# Side-chain swaps in a nanobody against a Mg chelatase-related domain

Our target is the Mg chelatase-related protein C-terminal domain-containing protein from the Microgenomates group.

Target sequence: MTIDELLPRVEYSALLCLNRASEQFAFSYRRYESMLRISYTIASLDQSDIVTKHQLLEALQYREQRI

Starting nanobody, numbered sequentially along the chain: QVQLVESGGGLVQAGGSLRLSCAVSGRTFSAYGMGWFRQAPGKEREFVATINWTGSTTLYADSVKGRFTISRDTAKNMVFLQMNSLKIEDTALYYCAVTYYFSERDPDNRKLYTYWGQGTQVTVSS

In silico complex, binder last:
Amino acid sequence: MTIDELLPRVEYSALLCLNRASEQFAFSYRRYESMLRISYTIASLDQSDIVTKHQLLEALQYREQRI
Amino acid sequence: QVQLVESGGGLVQAGGSLRLSCAVSGRTFSAYGMGWFRQAPGKEREFVATINWTGSTTLYADSVKGRFTISRDTAKNMVFLQMNSLKIEDTALYYCAVTYYFSERDPDNRKLYTYWGQGTQVTVSS
């Protein structure tokens, strides 16, 4: 699924959240794209066709975890 | 479908001013960055100005810095280019463009801009 196909499935509030994080942490294009794809995977696991702010926030926390 | 429609171009004397507008339809772009590019006859399309999704960050090509001002109206899904102190070399077809990923490091990278308008002609005469 391309980013152009993903973006319509992302809730406006989720996009705002991502864009704030991207500016605050200076995301590369690859990291920005990865956040969208991870958030869509989380939404799919929650049986949702739409990426909400909840899934995006979850994706941001997973990428920041230290293992 | 996303459409970008530029307006406000025309003929103006050197030293004059014009204000370009770009209206985006089909989807709200308040979360996206917006920019202006231009293309003179026989030249490559070149970067003019870009603005992030909040309007808090603006970047300009050196050739227009201090003369042009980019702004946006998020409620109306519009971006503007105020062009002051126009020069003959500013004559070009001006394009509005949108990006979902705003880059301060590489603002002139056309490949980051996903949707483009058809352009509006600006002609500066002496």

Every structure and outcome here is computed, and none has been measured.

## Tyr101→Trp and Tyr115→Asp

We begin with two CDR3 swaps, and this mutant is predicted to bind more weakly than the start. Tyr101 hydrogen-bonds to the target backbone at Phe27 and Tyr29 and rests against Ser28, Tyr29 and Tyr32, while Tyr115 only grazes target Asp4. The mutant has no reliable placement. Tryptophan, bulkier and lacking the hydroxyl, may fit poorly, though the aspartate could also contribute.

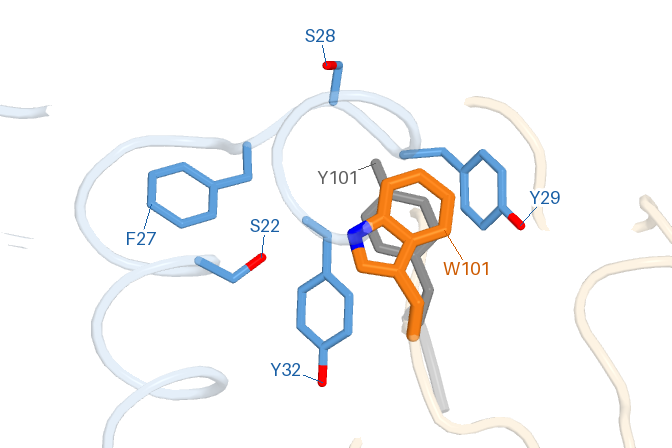
Tyr101→Trp beside target Phe27, Tyr29 and Tyr32, with the old side chain gray, the new one orange and target residues blue. In every panel, a dashed line is a polar contact in that particular model; the discussion ignores those that don't recur across predictions.

## Thr28→Arg and Tyr100→Trp

This pair is predicted to bind more tightly and becomes the running best. In CDR1, Arg28 lies against target Tyr12, which threonine hardly reached. In CDR3, Trp100 gives up a hydrogen bond to target Tyr29, keeps touching Ile3, Leu7, Tyr29 and Tyr32, and adds Leu36. Binder Thr114 also meets target Asp4. Extra packing from either swap could explain the gain.

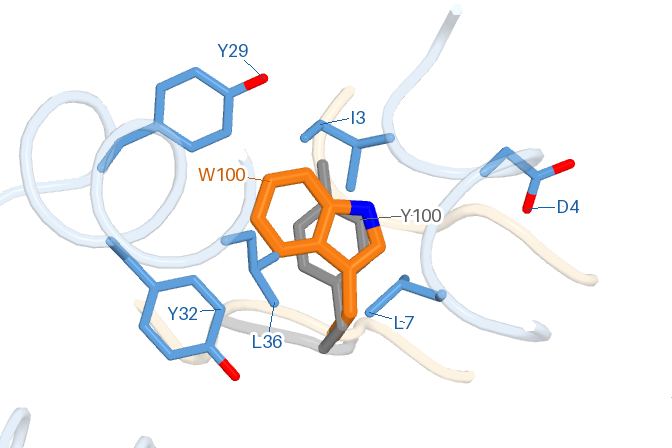
Tyr100→Trp among target Ile3, Leu7, Tyr29, Tyr32 and Leu36.

## Ser30→Gly

Tighter binding is predicted for this lone CDR1 swap, so we carry it forward. Serine packed and hydrogen-bonded with target Tyr12, whereas glycine merely brushes Tyr12 and Leu16. The new contacts with target Leu36 and Asp4 disappear too. Contacts cannot explain this gain; perhaps glycine lets the loop settle more comfortably.

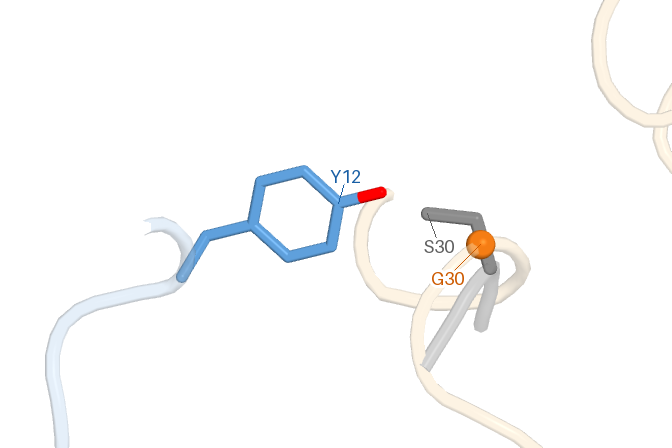
Ser30→Gly next to target Tyr12.

## Arg27→Asp, Ala31→Val and Trp100→Ile

Predicted binding stays about the same, and we keep the running best. Binder position 27 only skims target Tyr12 with either residue. In CDR1, Val31 adds target Leu16 to alanine's contacts with Tyr12 and Leu15. Ile100 keeps Leu7 and a backbone hydrogen bond to Tyr32 but sheds the other aromatic packing and Ile3, while binder Tyr101 gains target Phe27. Gains and losses may cancel.

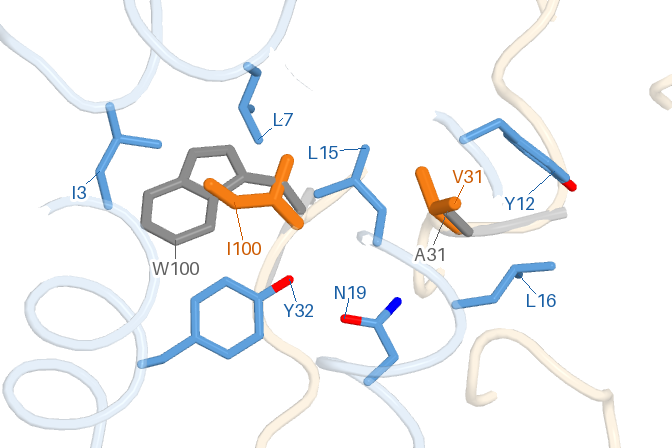
Trp100→Ile and Ala31→Val with target Leu7, Tyr12, Leu15, Leu16 and Tyr32.

## Arg27→Asp, Trp100→Ile and Tyr115→Gln

This mutant is predicted to bind more tightly, and all three swaps enter the running best. Ile100 packs against target Leu7, Leu15 and Tyr32, a nonpolar patch suited to a branched hydrocarbon, and binder Tyr101 again gains Phe27. Asp27 remains marginal, and position 115 makes no lasting contact before or after. The contacts offer no clear reason why this outperforms the previous mutant.

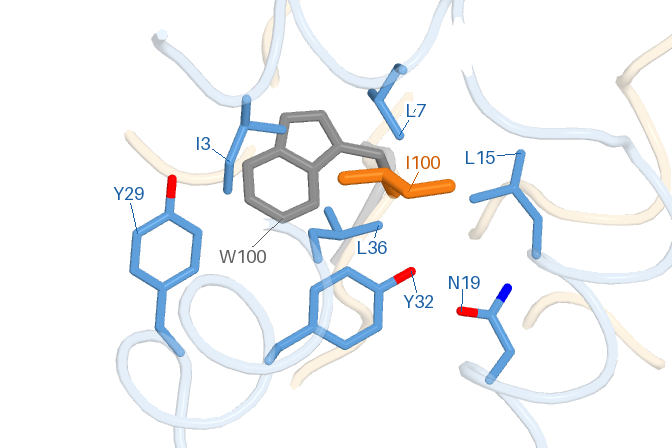
Trp100→Ile near target Leu7, Leu15 and Tyr32.

## Asp27→Glu and Arg28→Thr

Here the prediction is much weaker binding. In the running best, Arg28 hydrogen-bonds to the target backbone at Leu7 and Val10 and lies along Tyr12 and Leu15. Threonine keeps only Tyr12, and Glu27 loses aspartate's faint touch there. The likelier cause is that threonine cannot reach those backbone oxygens.

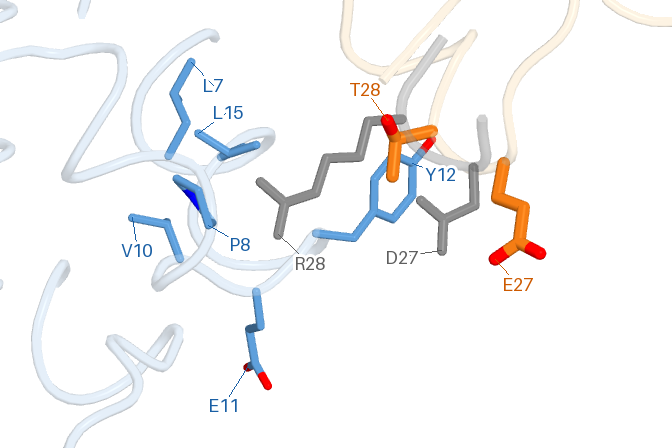
Arg28→Thr and Asp27→Glu facing target Leu7, Val10, Tyr12 and Leu15.

## Arg28→Pro and Tyr101→Phe

These swaps are predicted to bind far more weakly than the running best, with no dependable complex. Proline cannot donate Arg28's hydrogen bonds, and phenylalanine lacks the hydroxyl that presumably ties Tyr101 to the backbone of target Phe27 and Tyr29. We cannot separate the two effects.

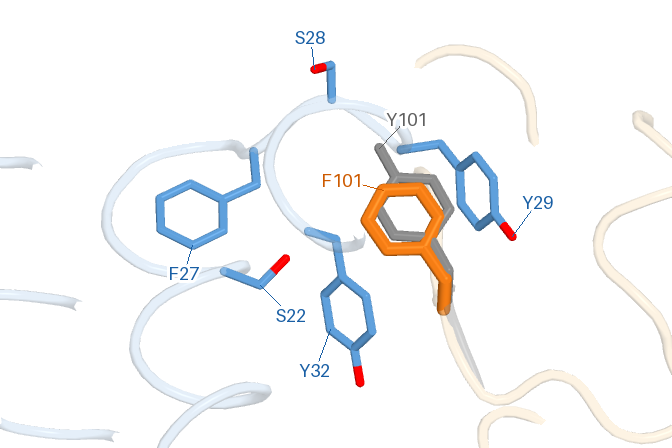
Tyr101→Phe beside target Phe27, Ser28, Tyr29 and Tyr32.

## Ala31→Leu and Leu112→Phe

Predicted binding is essentially unchanged, so neither swap is kept. Leu31 adds target Leu16 and retains its backbone hydrogen bond to Asn19. In CDR3, Phe112 rests on target Tyr29 just as leucine did. Meanwhile, binder Arg28 loses its packing against Tyr12 and Leu15. Both sites seem to tolerate more bulk, without a net reward.

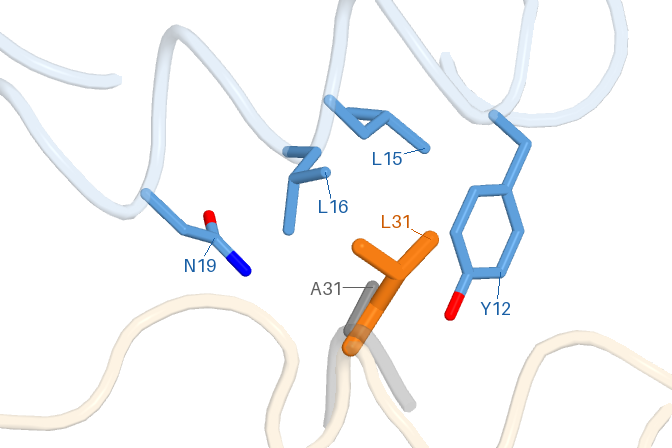
Ala31→Leu near target Tyr12, Leu15, Leu16 and Asn19.

## Arg28→Gln and Gly30→Ser

The mutant is predicted to bind much more weakly, and its position on the target is uncertain. Glutamine can donate hydrogen bonds, but it is shorter than arginine and uncharged, so it may fail to bridge target Leu7 and Val10. Serine also undoes the earlier favorable swap beside Tyr12.

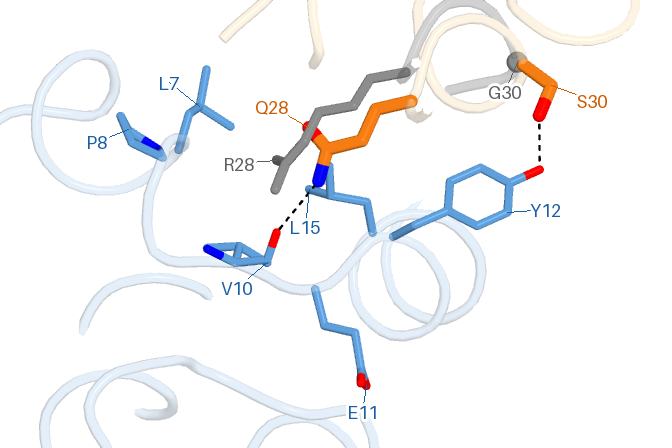
Arg28→Gln and Gly30→Ser by target Leu7, Val10 and Tyr12.

## Arg28→Pro and Leu112→Val

Far weaker binding is predicted, again without a trustworthy placement. Proline removes the side chain that grips the target backbone and may constrain CDR1. Valine shortens the residue that touched target Tyr29, which could add to the loss.

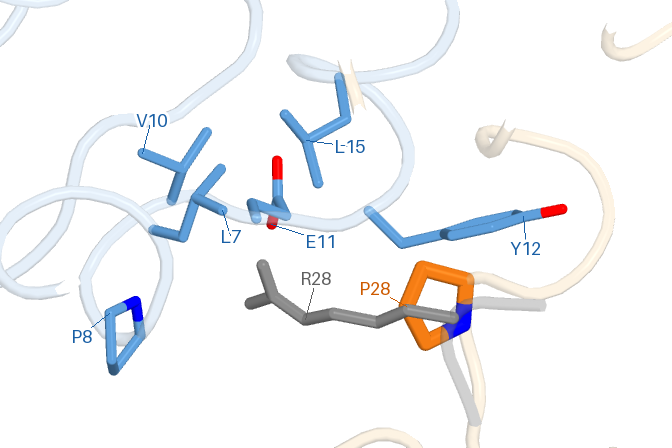
Arg28→Pro opposite target Leu7, Val10, Tyr12 and Leu15.

## Arg28→Pro, Lys111→Arg and Gln115→Tyr

This trio is also predicted to bind far more weakly. No convincing complex forms. Since Lys111 and Gln115 in CDR3 have no persistent target contact to lose, suspicion falls mainly on the proline.

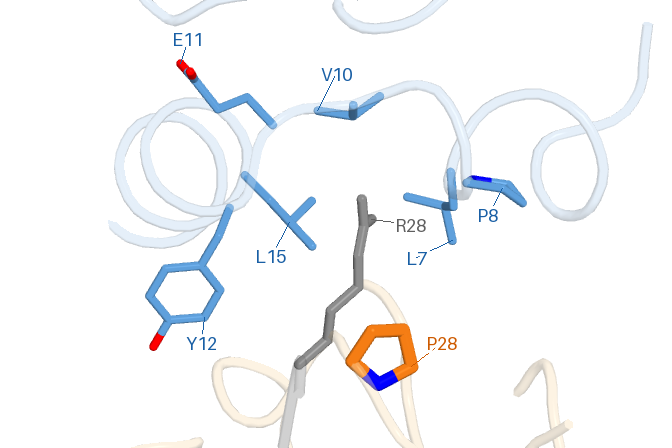
Arg28→Pro near the target stretch from Leu7 to Leu15.

## Asp27→Thr and Arg28→Tyr

We get much weaker predicted binding, and the running best stands. Thr27 grazes target Tyr12 as aspartate did. Tyr28 preserves the packing on Tyr12 and Leu15 and the hydrogen bond to Val10, but loses the bond to Leu7. That suggests packing cannot substitute for arginine's charge or its ability to bond to both backbone sites.

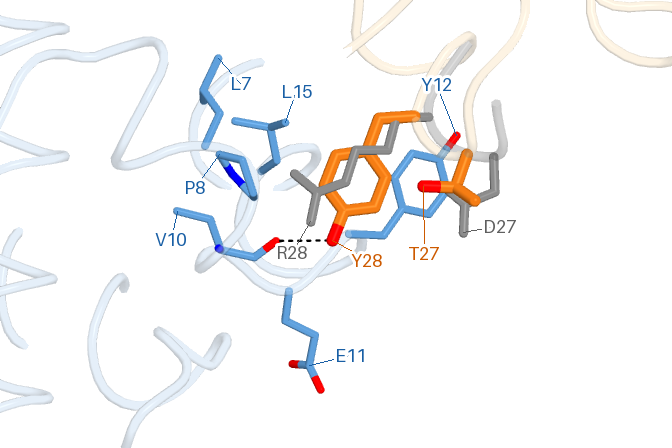
Arg28→Tyr and Asp27→Thr with target Leu7, Val10, Tyr12 and Leu15.

## Gly30→Ser and Ile100→Tyr

Restoring these starting residues is predicted to weaken binding. Yet Ser30 regains its hydrogen bond to target Tyr12, and Tyr100 trades Leu15 for Ile3 and Tyr29 while hydrogen-bonding to Tyr29, Tyr32 and Glu33. Binder Arg28 does lose its packing on Tyr12. The result fits the earlier preference for glycine, and reminds us that extra hydrogen bonds need not help.

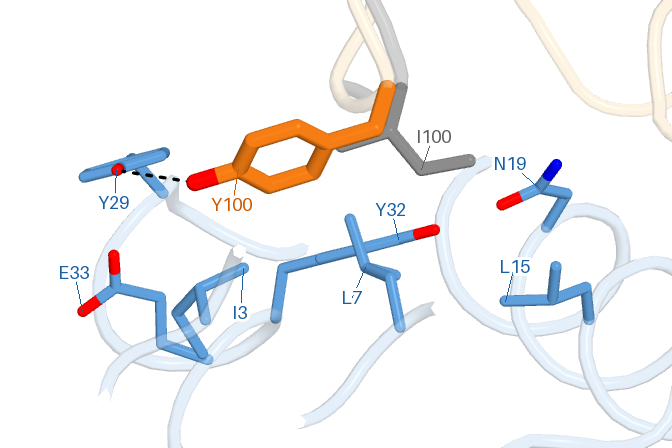
Ile100→Tyr among target Ile3, Leu7, Tyr29, Tyr32 and Glu33.

## Ala31→Val and Trp53→Asn

This mutant is predicted to bind more tightly and becomes the running best. Val31 keeps alanine's contacts with target Tyr12, Leu15 and Asn19. In CDR2, Trp53 covered target Leu16, Asn19, Arg20 and Glu23 and hydrogen-bonded to Glu23; asparagine scarcely touches that helix. Binder Asn52 and Phe102 now pack against Glu23, while Arg28 loses Leu15. Removing the large ring may let its neighbors approach, but neither swap is tested alone.

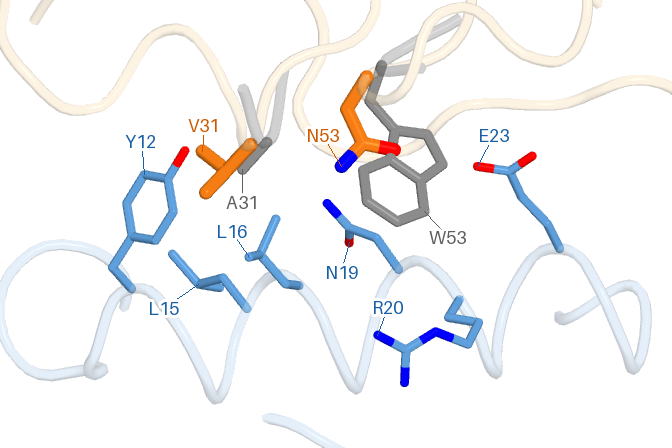
Ala31→Val and Trp53→Asn along target Tyr12, Leu15, Leu16, Asn19 and Glu23.

## Ile100→Phe and Phe102→Lys

The prediction for these CDR3 swaps is far weaker binding, with no secure placement. Ile100 was packing against target Leu7 and Tyr32, and Phe102 against Glu23. Lysine might seem a natural partner for glutamate, but it sacrifices the ring's packing surface. Earlier designs accommodated aromatics at position 100, so size alone is an unconvincing explanation, and either swap could be responsible.

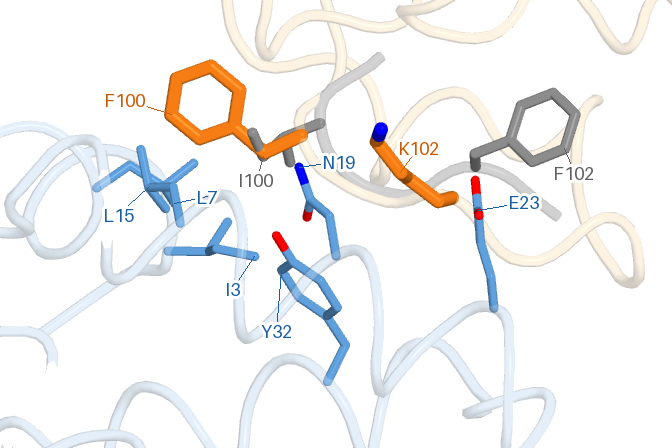
Ile100→Phe and Phe102→Lys near target Leu7, Glu23 and Tyr32.

## Arg28→Asn and Gly30→Asn

This pair is predicted to bind much more weakly and gives no reliable complex. Asn28 is probably too short for arginine's hydrogen bonds to target Leu7 and Val10, while Asn30 adds bulk where glycine sat beside Tyr12 and Leu16.

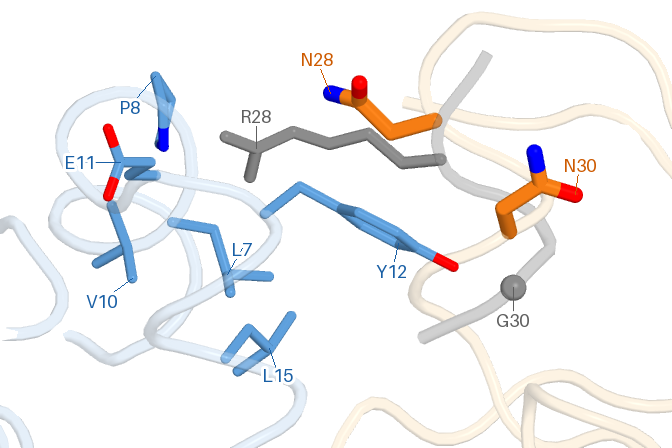
Arg28→Asn and Gly30→Asn facing target Leu7, Val10 and Tyr12.

## What this target wants

The overall best is the Ala31→Val and Trp53→Asn mutant, which also carries Asp27, Arg28, Gly30, Ile100 and Gln115. It is predicted to bind far more tightly than the start, with a confidently modelled interface.

Final sequence: QVQLVESGGGLVQAGGSLRLSCAVSGDRFGVYGMGWFRQAPGKEREFVATINNTGSTTLYADSVKGRFTISRDTAKNMVFLQMNSLKIEDTALYYCAVTIYFSERDPDNRKLYTQWGQGTQVTVSS

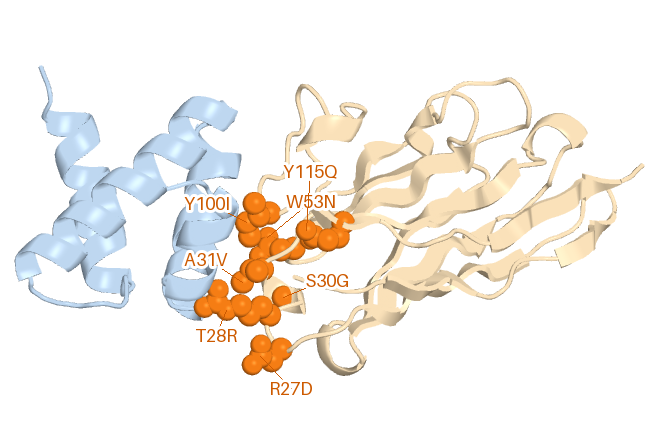
The final complex, with the target pale blue, the binder pale orange and side chains that differ from the start as orange spheres.

In CDR1, the predictions favor a long, charged hydrogen-bond donor, Arg28, reaching the target backbone at Leu7 and Val10. They favor glycine at position 30, the only swap tested alone. Position 31 suits a modest nonpolar side chain against target Tyr12 and Leu15, with its backbone bonding to Asn19.

In CDR3, they favor nonpolar Ile100 against target Leu7 and Tyr32, and Tyr101 packing along Phe27, Ser28, Tyr29 and Tyr32 while hydrogen-bonding to the backbone. Binder Asn52 and Phe102 meet target Glu23, and position 53 needs no large ring.

Above all, the predictions argue against replacing Arg28: every mutant that does so fares far worse, although each carries another swap. They also discourage restoring Ser30 and, less firmly, altering Tyr101 or pairing Phe100 with Lys102.